The starting design was a 67-residue minibinder directed at a nuclear transport factor 2 family protein from Alphaproteobacteria. All structures and binding effects described here were predicted by computation, and none was measured experimentally.

Target sequence: MRTPELAFIEHECLRLQALYCHTADRGDVEGFVGLFAPTASITVPEHPSFTGHDAIRASIQALAASGVTFRHITTNGLIEATSADAARGSCYLVVFNSTAPADGDGWRPMSLPSTVGQYDDTFVRTPQGWRFQSRVLTRVFRRLDDPILAAARGAQQ

Starting binder sequence: MSKHTILTDEQAEVIAREVMEVLKIPDEPDKLEATKAFVSVLIAQHEDYTLSSKVGDIAEALIRLIQ

Predicted structure:
Amino acid sequence: MRTPELAFIEHECLRLQALYCHTADRGDVEGFVGLFAPTASITVPEHPSFTGHDAIRASIQALAASGVTFRHITTNGLIEATSADAARGSCYLVVFNSTAPADGDGWRPMSLPSTVGQYDDTFVRTPQGWRFQSRVLTRVFRRLDDPILAAARGAQQ
Amino acid sequence: MSKHTILTDEQAEVIAREVMEVLKIPDEPDKLEATKAFVSVLIAQHEDYTLSSKVGDIAEALIRLIQ
């Protein structure tokens, strides 16, 4: 049974899922960091996770400085309150990234998505409102010929 | 927590500049400071990353963290 209280929790957590994408793609560092509880983590299972505001800030600052253009597109968001102060959720993710500059018309060349997968999230109610407590990426499809990853992997040898 | 997971400023700068070269990040002061902060946190929080880590592994970690 969905009550007004449960509907509010679902709304707030779905809003956090959307704000993650907007703030990350805009390079809005403090807006992005503010979505997370002070102890929160972001985890990519094949790569390191980052825990706490300082680590999350360093990560988004570096991504913003990289010059890569991102579009994180999430959909199919589901939220389940697990208590008055805790929730879990998921959504599907499609990410486009590119280092290509905009052309004379203001467009970038279309490319394949770099990743298609899902986020599995937990959320906590804090005195300042609802916040991410954890976000875990699972990749289901990955672009094999991604030039950004190819450059990084070439330097791994 | 291991002592080798905390970089000096000089160590962070060497690694950060190598990562920036791989990723074609322009050599600008704000970008260098952001990359140094990332490298320092990565190595401090993850025992699999050390001063001897390959630059490509560190560069890939940066690209994938926020995805």
């Amino acid at each position: 049974m969905r009550t007004p209280e449960l509907a509010f929790i679902e709304h707030e957590c779905l809003r956090l899922q959307a704000l993650y994408c907007h703030t990350a793609d805009r390079g809005d560092v403090e807006g992005f960091v503010g979505l997370f509880a002070p102890t929160a983590s972001i985890t990519v299972p094949e790569h390191p996770s980052f825990t706490g505001h300082d680590a999350i800030r360093a990560s988004i600052q570096a991504l913003a400085a990289s010059g890569v253009t991102f579009r994180h597109i999430t959909t199919n968001g589901l939220i389940e309150a697990t208590s008055a102060d805790a929730a879990r959720g998921s959504c599907y993710l499609v990410v486009f990234n590119s280092t290509a500059p905009a052309d004379g018309d203001g467009w970038r060349p279309m490319s394949l998505p770099s990743t298609v997968g899902q986020y599995d999230d937990t959320f906590v109610r804090t005195p300042q409102g609802w916040r991410f407590q954890s976000r875990v990426l699972t990749r289901v499809f990955r672009r094999l010929d991604d030039p950004i990853l190819a450059a990084a992997r070439g330097a791994q040898q | 927590m291991s002592k080798h997971t905390i970089l000096t400023d000089e160590q962070a700068e060497v690694i950060a500049r190598e990562v920036m070269e791989v990723l074609k990040i322009p050599d600008e002061p704000d970008k260098l400071e952001a990359t140094k902060a990332f490298v320092s946190v990565l190595i401090a929080q993850h025992e699999d990353y050390t001063l001897s880590s390959k630059v490509g592994d560190i560069a890939e970690a940066l690209i994938r963290l926020i995805q």

The binder sat on the target mainly through its second and third helices. On helix 2, Phe38, Val41 and Leu42 gathered around target Phe50, while Gln45 and the following loop ran along the target strand containing Pro48, Ser49 and Thr51. Helix 3 lay against the target helix bearing Ile148 and Leu149, with binder Glu60 forming a salt bridge to target Arg153. The binder's tail, Ile66 and Gln67, reached target His72 and Arg139.

## Valine 55 to methionine

Changing valine 55 to methionine in binder helix 3 was predicted to impair binding. The valine had only grazed target Ala155. The mutant could not be placed reliably on the target, so its contacts offered no explanation, and the starting design remained the parent sequence.

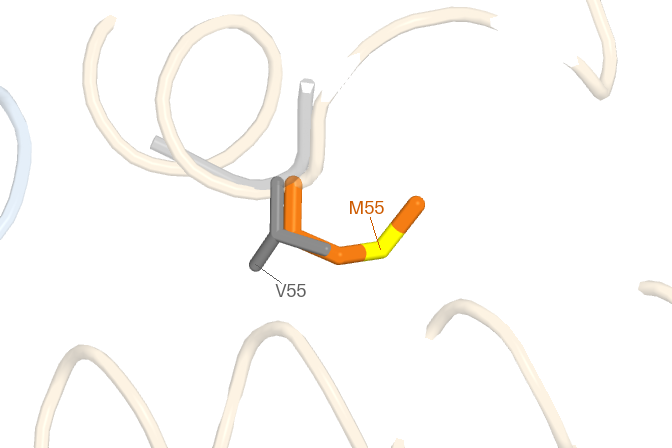
Valine 55 to methionine, with the old side chain in gray and the new in orange; target residues, blue in the close-ups, are too distant to appear here. Dashes in these pictures mark polar contacts in a single prediction; only those that persist from model to model count as bonds in the text.

## Histidine 46 to asparagine

Computed binding went up sharply on changing histidine 46 to asparagine, in the loop after binder helix 2. Both residues rested against target Pro48 and hydrogen-bonded to the backbone of target Ser49, although asparagine lacked the ring's additional packing against Ser49. The compact amide may have suited this strand better. Contacts also shifted farther away, where binder Gln67 traded a hydrogen bond with target Arg139 for contact with target Phe70 and Val95, so the benefit may not have been purely local. This mutant became the parent sequence.

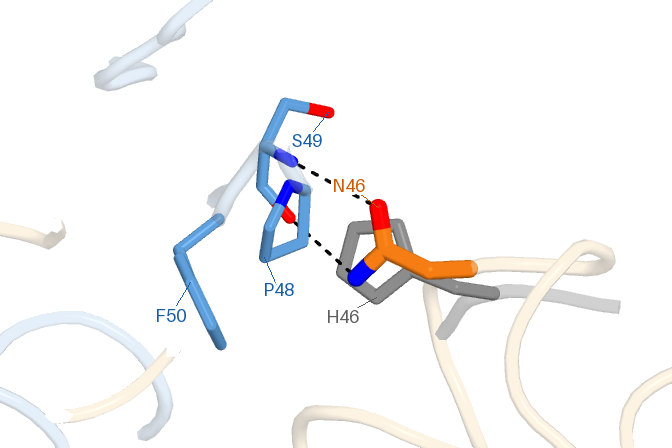
Histidine 46 to asparagine, beside target Pro48, Ser49 and Phe50.

## Glutamine 67 to phenylalanine

At the binder's C terminus, the predicted effect of glutamine 67 to phenylalanine was negative. Glutamine had touched target Phe70 and Val95 and hydrogen-bonded to target Thr115. Phenylalanine, whose ring has no polar group, made only a backbone hydrogen bond to target Tyr119. Losing the amide's interactions was a plausible cause, and Gln67 was retained.

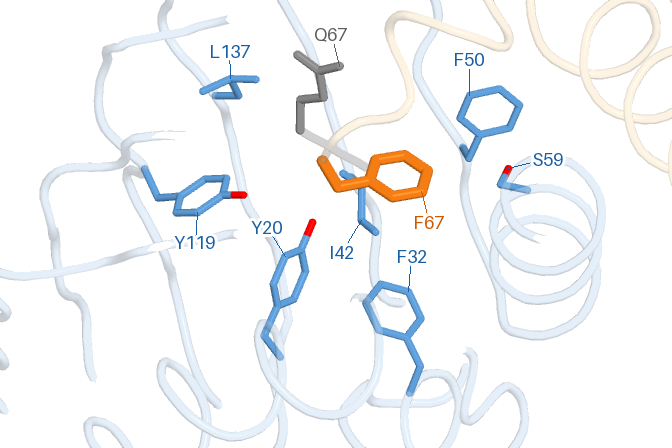
Glutamine 67 to phenylalanine, among target residues including Tyr20, Phe32, Ile42 and Tyr119.

## Aspartate 57 to valine

Editing aspartate 57 to valine in binder helix 3 left computed binding about the same. A hydrogen bond to target Gln156 gave way to nonpolar contact with the same residue, and the backbone of binder Gly56 gained hydrogen bonds to target Ala155 and Gln156. The gains and losses may have balanced. The edit was not carried forward.

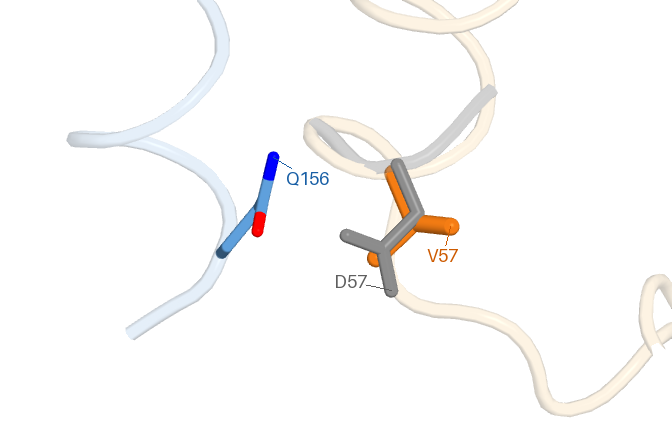
Aspartate 57 to valine, next to target Gln156.

## Arginine 64 to phenylalanine

The mutant carrying arginine 64 to phenylalanine, in binder helix 3, was predicted to bind more tightly. Arginine had contacted target His47, Arg139 and Leu149 and hydrogen-bonded to Thr115, but its positive charge lay close to target Arg139, Arg142 and Arg153. Phenylalanine settled against target Ile148 and Leu149, with its backbone hydrogen-bonded to Arg139, and binder Glu60 gained a salt bridge to target Arg142. Relief of charge repulsion and a better hydrophobic fit probably both contributed. Phe64 joined Asn46 in the parent sequence.

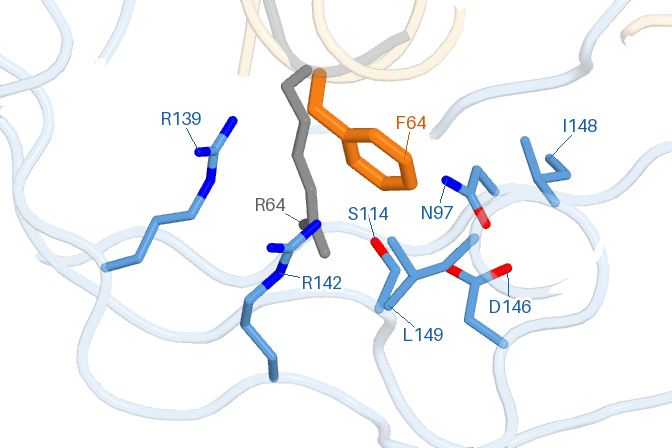
Arginine 64 to phenylalanine, with target residues including Arg139, Arg142, Ile148 and Leu149.

## Serine 40 to lysine

The predicted effect of serine 40 to lysine, in binder helix 2, was essentially neutral. Neither side chain made lasting contact with the target, which probably explained why the added length and charge mattered so little. The parent sequence kept its serine.

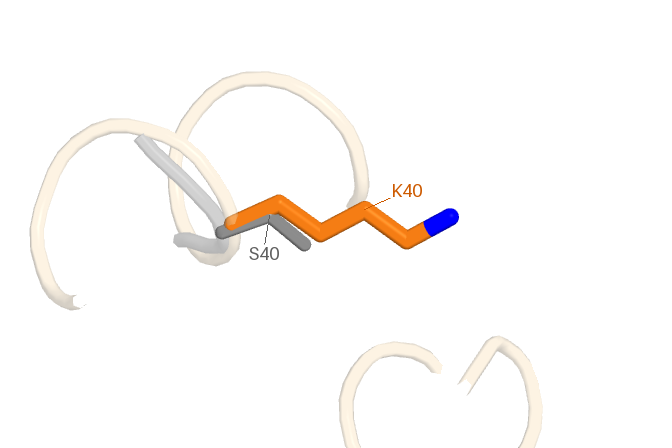
Serine 40 to lysine, with no target residue near enough to be shown.

## Asparagine 46 to serine

Computed binding went down with the edit of asparagine 46 to serine in the binder loop. Serine still touched target Pro48, but the hydrogen bond to the backbone of target Ser49 was gone. Its hydroxyl sits closer to the main chain than the asparagine amide does and probably could not span the gap. Asn46 was retained.

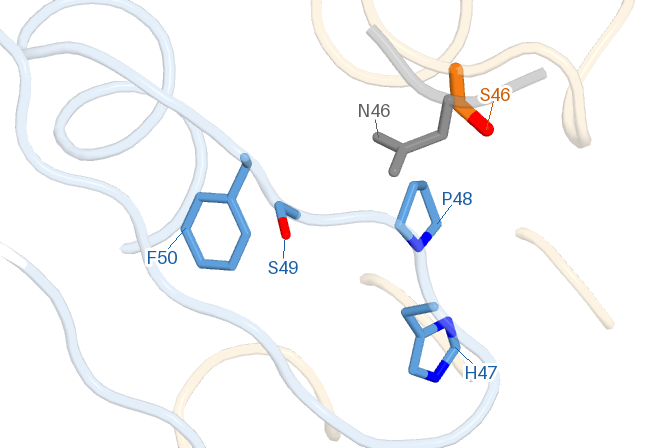
Asparagine 46 to serine, alongside target His47, Pro48, Ser49 and Phe50.

## Valine 22 to isoleucine

In binder helix 1, valine 22 to isoleucine made no appreciable difference to predicted binding. Both branched side chains leaned on target Ala155, and the extra carbon found no new partner. The edit was not adopted.

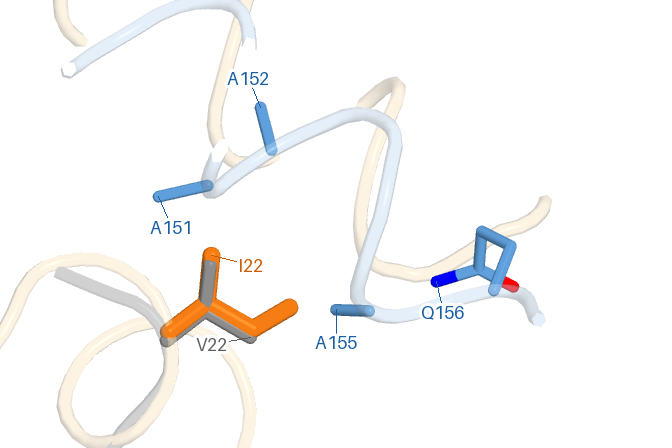
Valine 22 to isoleucine, near target Ala151, Ala152, Ala155 and Gln156.

## Alanine 34 to glycine

Changing alanine 34 to glycine in binder helix 2 was predicted to impair binding severely. Alanine had fitted against target Gln61, whereas glycine only brushed target Ala58, Gln61 and Ala62. Despite some new contacts along helix 3, binder Phe38 lost target Ser59, binder Phe64 lost target Ile148, and the salt bridge from binder Glu60 to target Arg142 disappeared. Glycine both removes a methyl group and tends to destabilize helices, and either effect could have altered how the binder sat. Ala34 stayed.

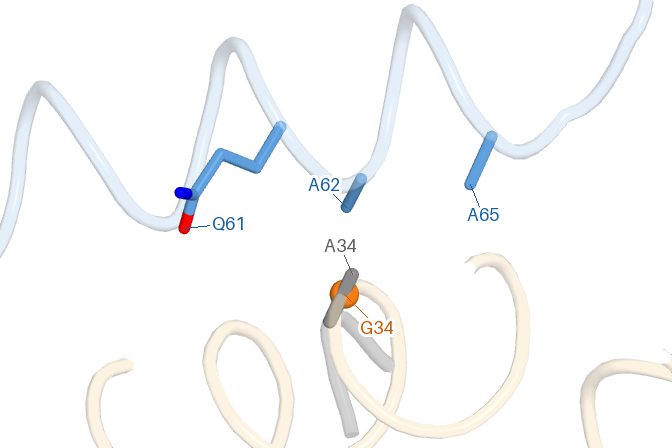
Alanine 34 to glycine, opposite target Gln61, Ala62 and Ala65.

## Glutamine 67 to arginine

By the model, glutamine 67 to arginine at the end of the binder made it less likely to bind. The backbone hydrogen bond to target Tyr119 survived, but the contact with target Val95 and the hydrogen bond to target Thr115 did not. Binder Glu60 also lost its salt bridge to target Arg142. Neither arginine nor phenylalanine reproduced glutamine's side-chain contacts, suggesting that the site suited a neutral amide of moderate size. The parent sequence was unchanged.

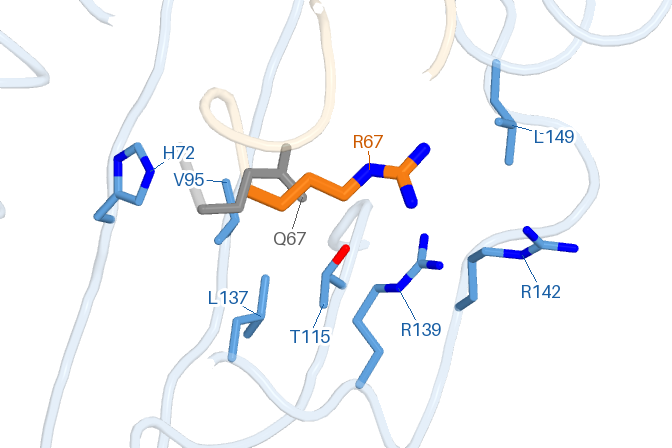
Glutamine 67 to arginine, with target residues including Val95, Thr115, Arg139 and Arg142.

## Glutamine 45 to leucine

The edit of glutamine 45 to leucine, at the end of binder helix 2, had a strongly negative predicted effect. Glutamine had hydrogen-bonded to the backbone of target Thr51. The leucine side chain cannot form such a bond, and it only skimmed target Thr51 and Ala55, apparently giving up a polar anchor for little hydrophobic contact. Binder Phe64 also lost touch with target Ile148. The edit was discarded.

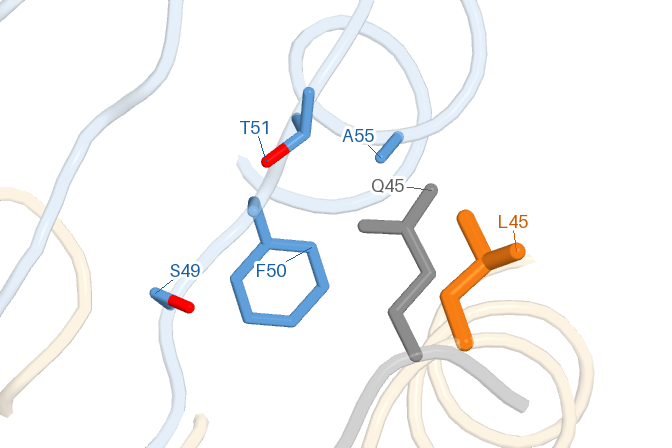
Glutamine 45 to leucine, beside target Ser49, Phe50, Thr51 and Ala55.

## Leucine 65 to glycine

Changing leucine 65 to glycine, at the end of binder helix 3, was predicted to improve binding. Leucine had lain against target Pro48 and Phe50, while glycine made only glancing contact with these and with target Val44 and His47. The gains appeared in the binder's tail, where the backbones of Ile66 and Gln67 hydrogen-bonded to target Tyr20 and Ile66 met target Ile42. In exchange, the tail gave up contacts with target Leu63, His72 and Val95. Glycine's small size and backbone freedom may have let the tail settle more favorably. Gly65 was carried forward with Asn46 and Phe64.

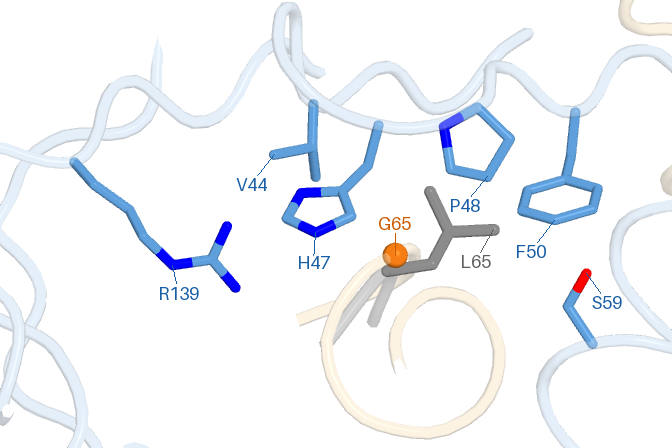
Leucine 65 to glycine, with target residues including Val44, His47, Pro48 and Phe50.

## Asparagine 46 to threonine

The binder loop mutant with asparagine 46 to threonine was predicted to bind more weakly. Like serine, threonine stayed against target Pro48 without hydrogen-bonding to the Ser49 backbone, again suggesting that a short hydroxyl side chain lacked the reach. Contacts of binder Val41 with target Phe50 and binder Ala61 with target Pro48 were also lost. The parent sequence kept Asn46.

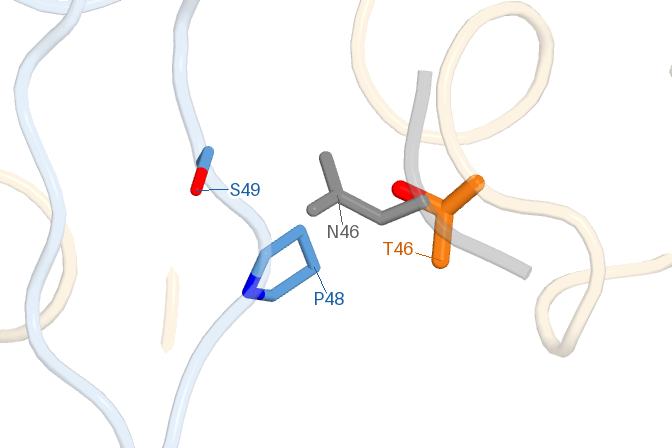
Asparagine 46 to threonine, next to target Pro48 and Ser49.

## Glutamine 45 to glycine

Computed binding fell on changing glutamine 45 to glycine in binder helix 2. The hydrogen bond to the target Thr51 backbone vanished, and no persistent contact replaced it. Binder Asn46 also lost its bond to target Ser49, and binder Val41 its contact with target Phe50, so glutamine may have helped hold its neighbors against the strand. The edit was not kept.

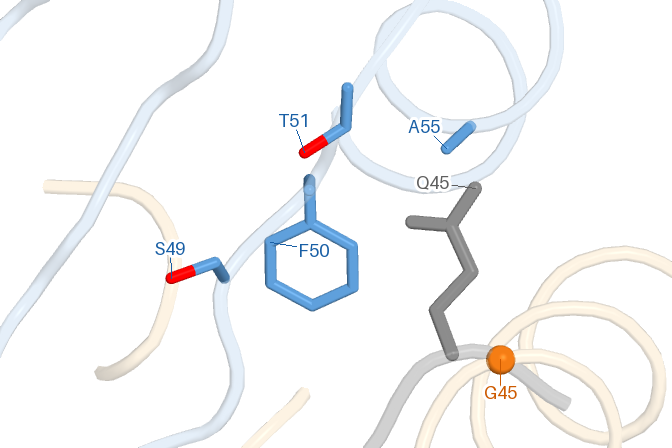
Glutamine 45 to glycine, near target Ser49, Phe50, Thr51 and Ala55.

## Glutamine 45 to tyrosine

At the same binder position, glutamine 45 to tyrosine was predicted to impair binding. Despite its hydroxyl, tyrosine neither replaced the bond to target Thr51 nor found another stable partner, and binder Asn46 again lost its bond to target Ser49. Together with leucine and glycine, this result pointed to the length and hydrogen-bonding geometry of glutamine as the important features. Gln45 remained in the parent sequence.

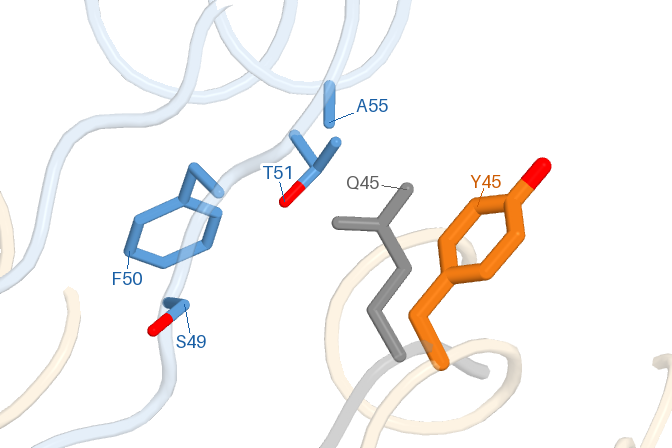
Glutamine 45 to tyrosine, with target Ser49, Phe50, Thr51 and Ala55.

## Tyrosine 49 to methionine

For tyrosine 49 to methionine, in the loop between binder helices 2 and 3, the predicted effect was negative. Methionine preserved the contact with target Pro48, but binder Val41 parted from target Phe50 and binder Ala61 from target Pro48. Aromatic rings often stack well on proline, and a flexible chain may have given less support. Tyr49 was retained.

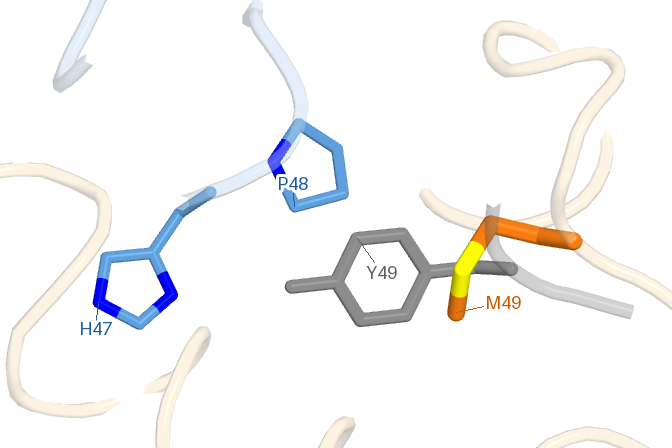
Tyrosine 49 to methionine, beside target His47 and Pro48.

## Tyrosine 49 to histidine

Editing tyrosine 49 to histidine in that loop left the design less likely to bind, by the model. Histidine did not maintain tyrosine's contact with target Pro48, which binder Leu51 now touched. The Val41 and Ala61 contacts lost with methionine were again absent, as was the bond from binder Asn46 to target Ser49. A smaller, more polar ring apparently could not seat the loop as tyrosine did, and the edit was dropped.

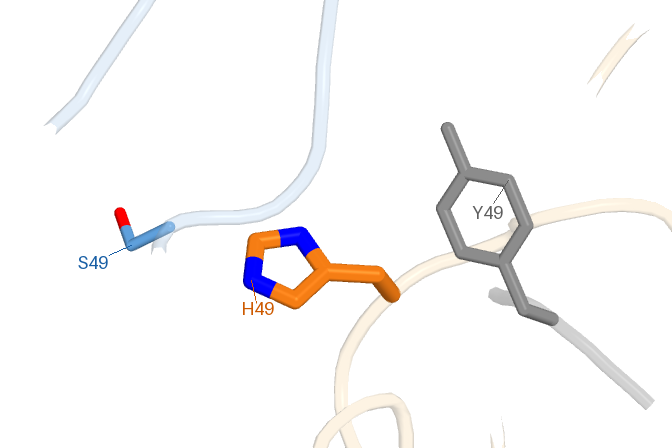
Tyrosine 49 to histidine near target Ser49, with the old binder superimposed on the new pose.

## Lysine 31 to tryptophan

With lysine 31 to tryptophan in binder helix 2, computed binding went down. Both side chains rested on target Ala65 and no other contact changed, so the contacts did not account for the result. Lys31 was kept.

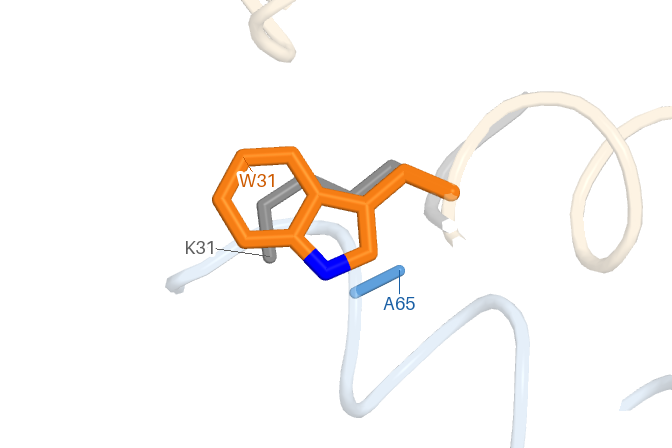
Lysine 31 to tryptophan, next to target Ala65.

## The final design and the target's preferences

The best design overall combined histidine 46 to asparagine, arginine 64 to phenylalanine and leucine 65 to glycine. It was predicted to bind much more tightly than the starting design, and its interface was modelled with confidence.

Final binder sequence: MSKHTILTDEQAEVIAREVMEVLKIPDEPDKLEATKAFVSVLIAQNEDYTLSSKVGDIAEALIFGIQ

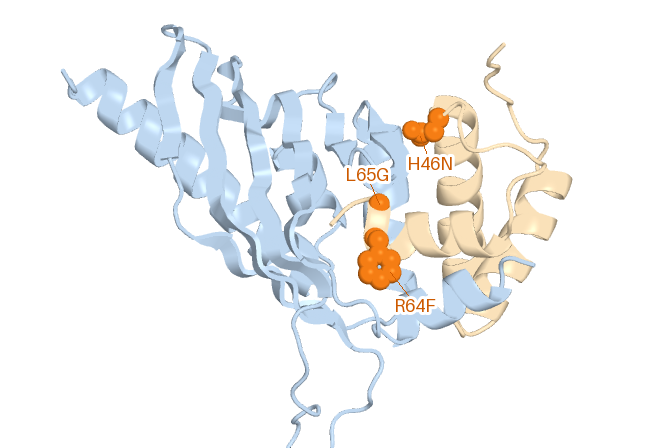
The final complex, with the target in pale blue, the binder in pale orange and the side chains that differ from the start as orange spheres.

Along the target strand from Pro48 to Thr51, the predictions favored amide side chains that could reach the backbone: glutamine at binder position 45 for Thr51 and asparagine at 46 for Ser49. Beside these, they favored tyrosine at 49 against target Pro48 and alanine at 34 against target Gln61. Binder Phe38, Val41 and Leu42 supplied a hydrophobic cover for target Phe50, although these positions were not varied.

Near the target's Arg139, Arg142 and Arg153, the predictions favored an uncharged, hydrophobic phenylalanine at binder position 64, lying on target Ile148 and Leu149, while the unedited Glu60 provided salt bridges. At the binder's C terminus they favored glycine at 65, with the tail backbone bonded to target Tyr20, and glutamine at 67, bonded to target Thr115.

The predictions argued against positive charge at binder position 64, histidine or short hydroxyl side chains at 46, bulkier residues at 31 and 67, methionine at 55, and every tested replacement of Gln45 or Tyr49. The edits at 22, 40 and 57 made little computed difference. Glycine depended on its setting: it was favored where helix 3 gave way to the tail, but disfavored at 34 and 45 in helix 2, where it removed a contact with the target.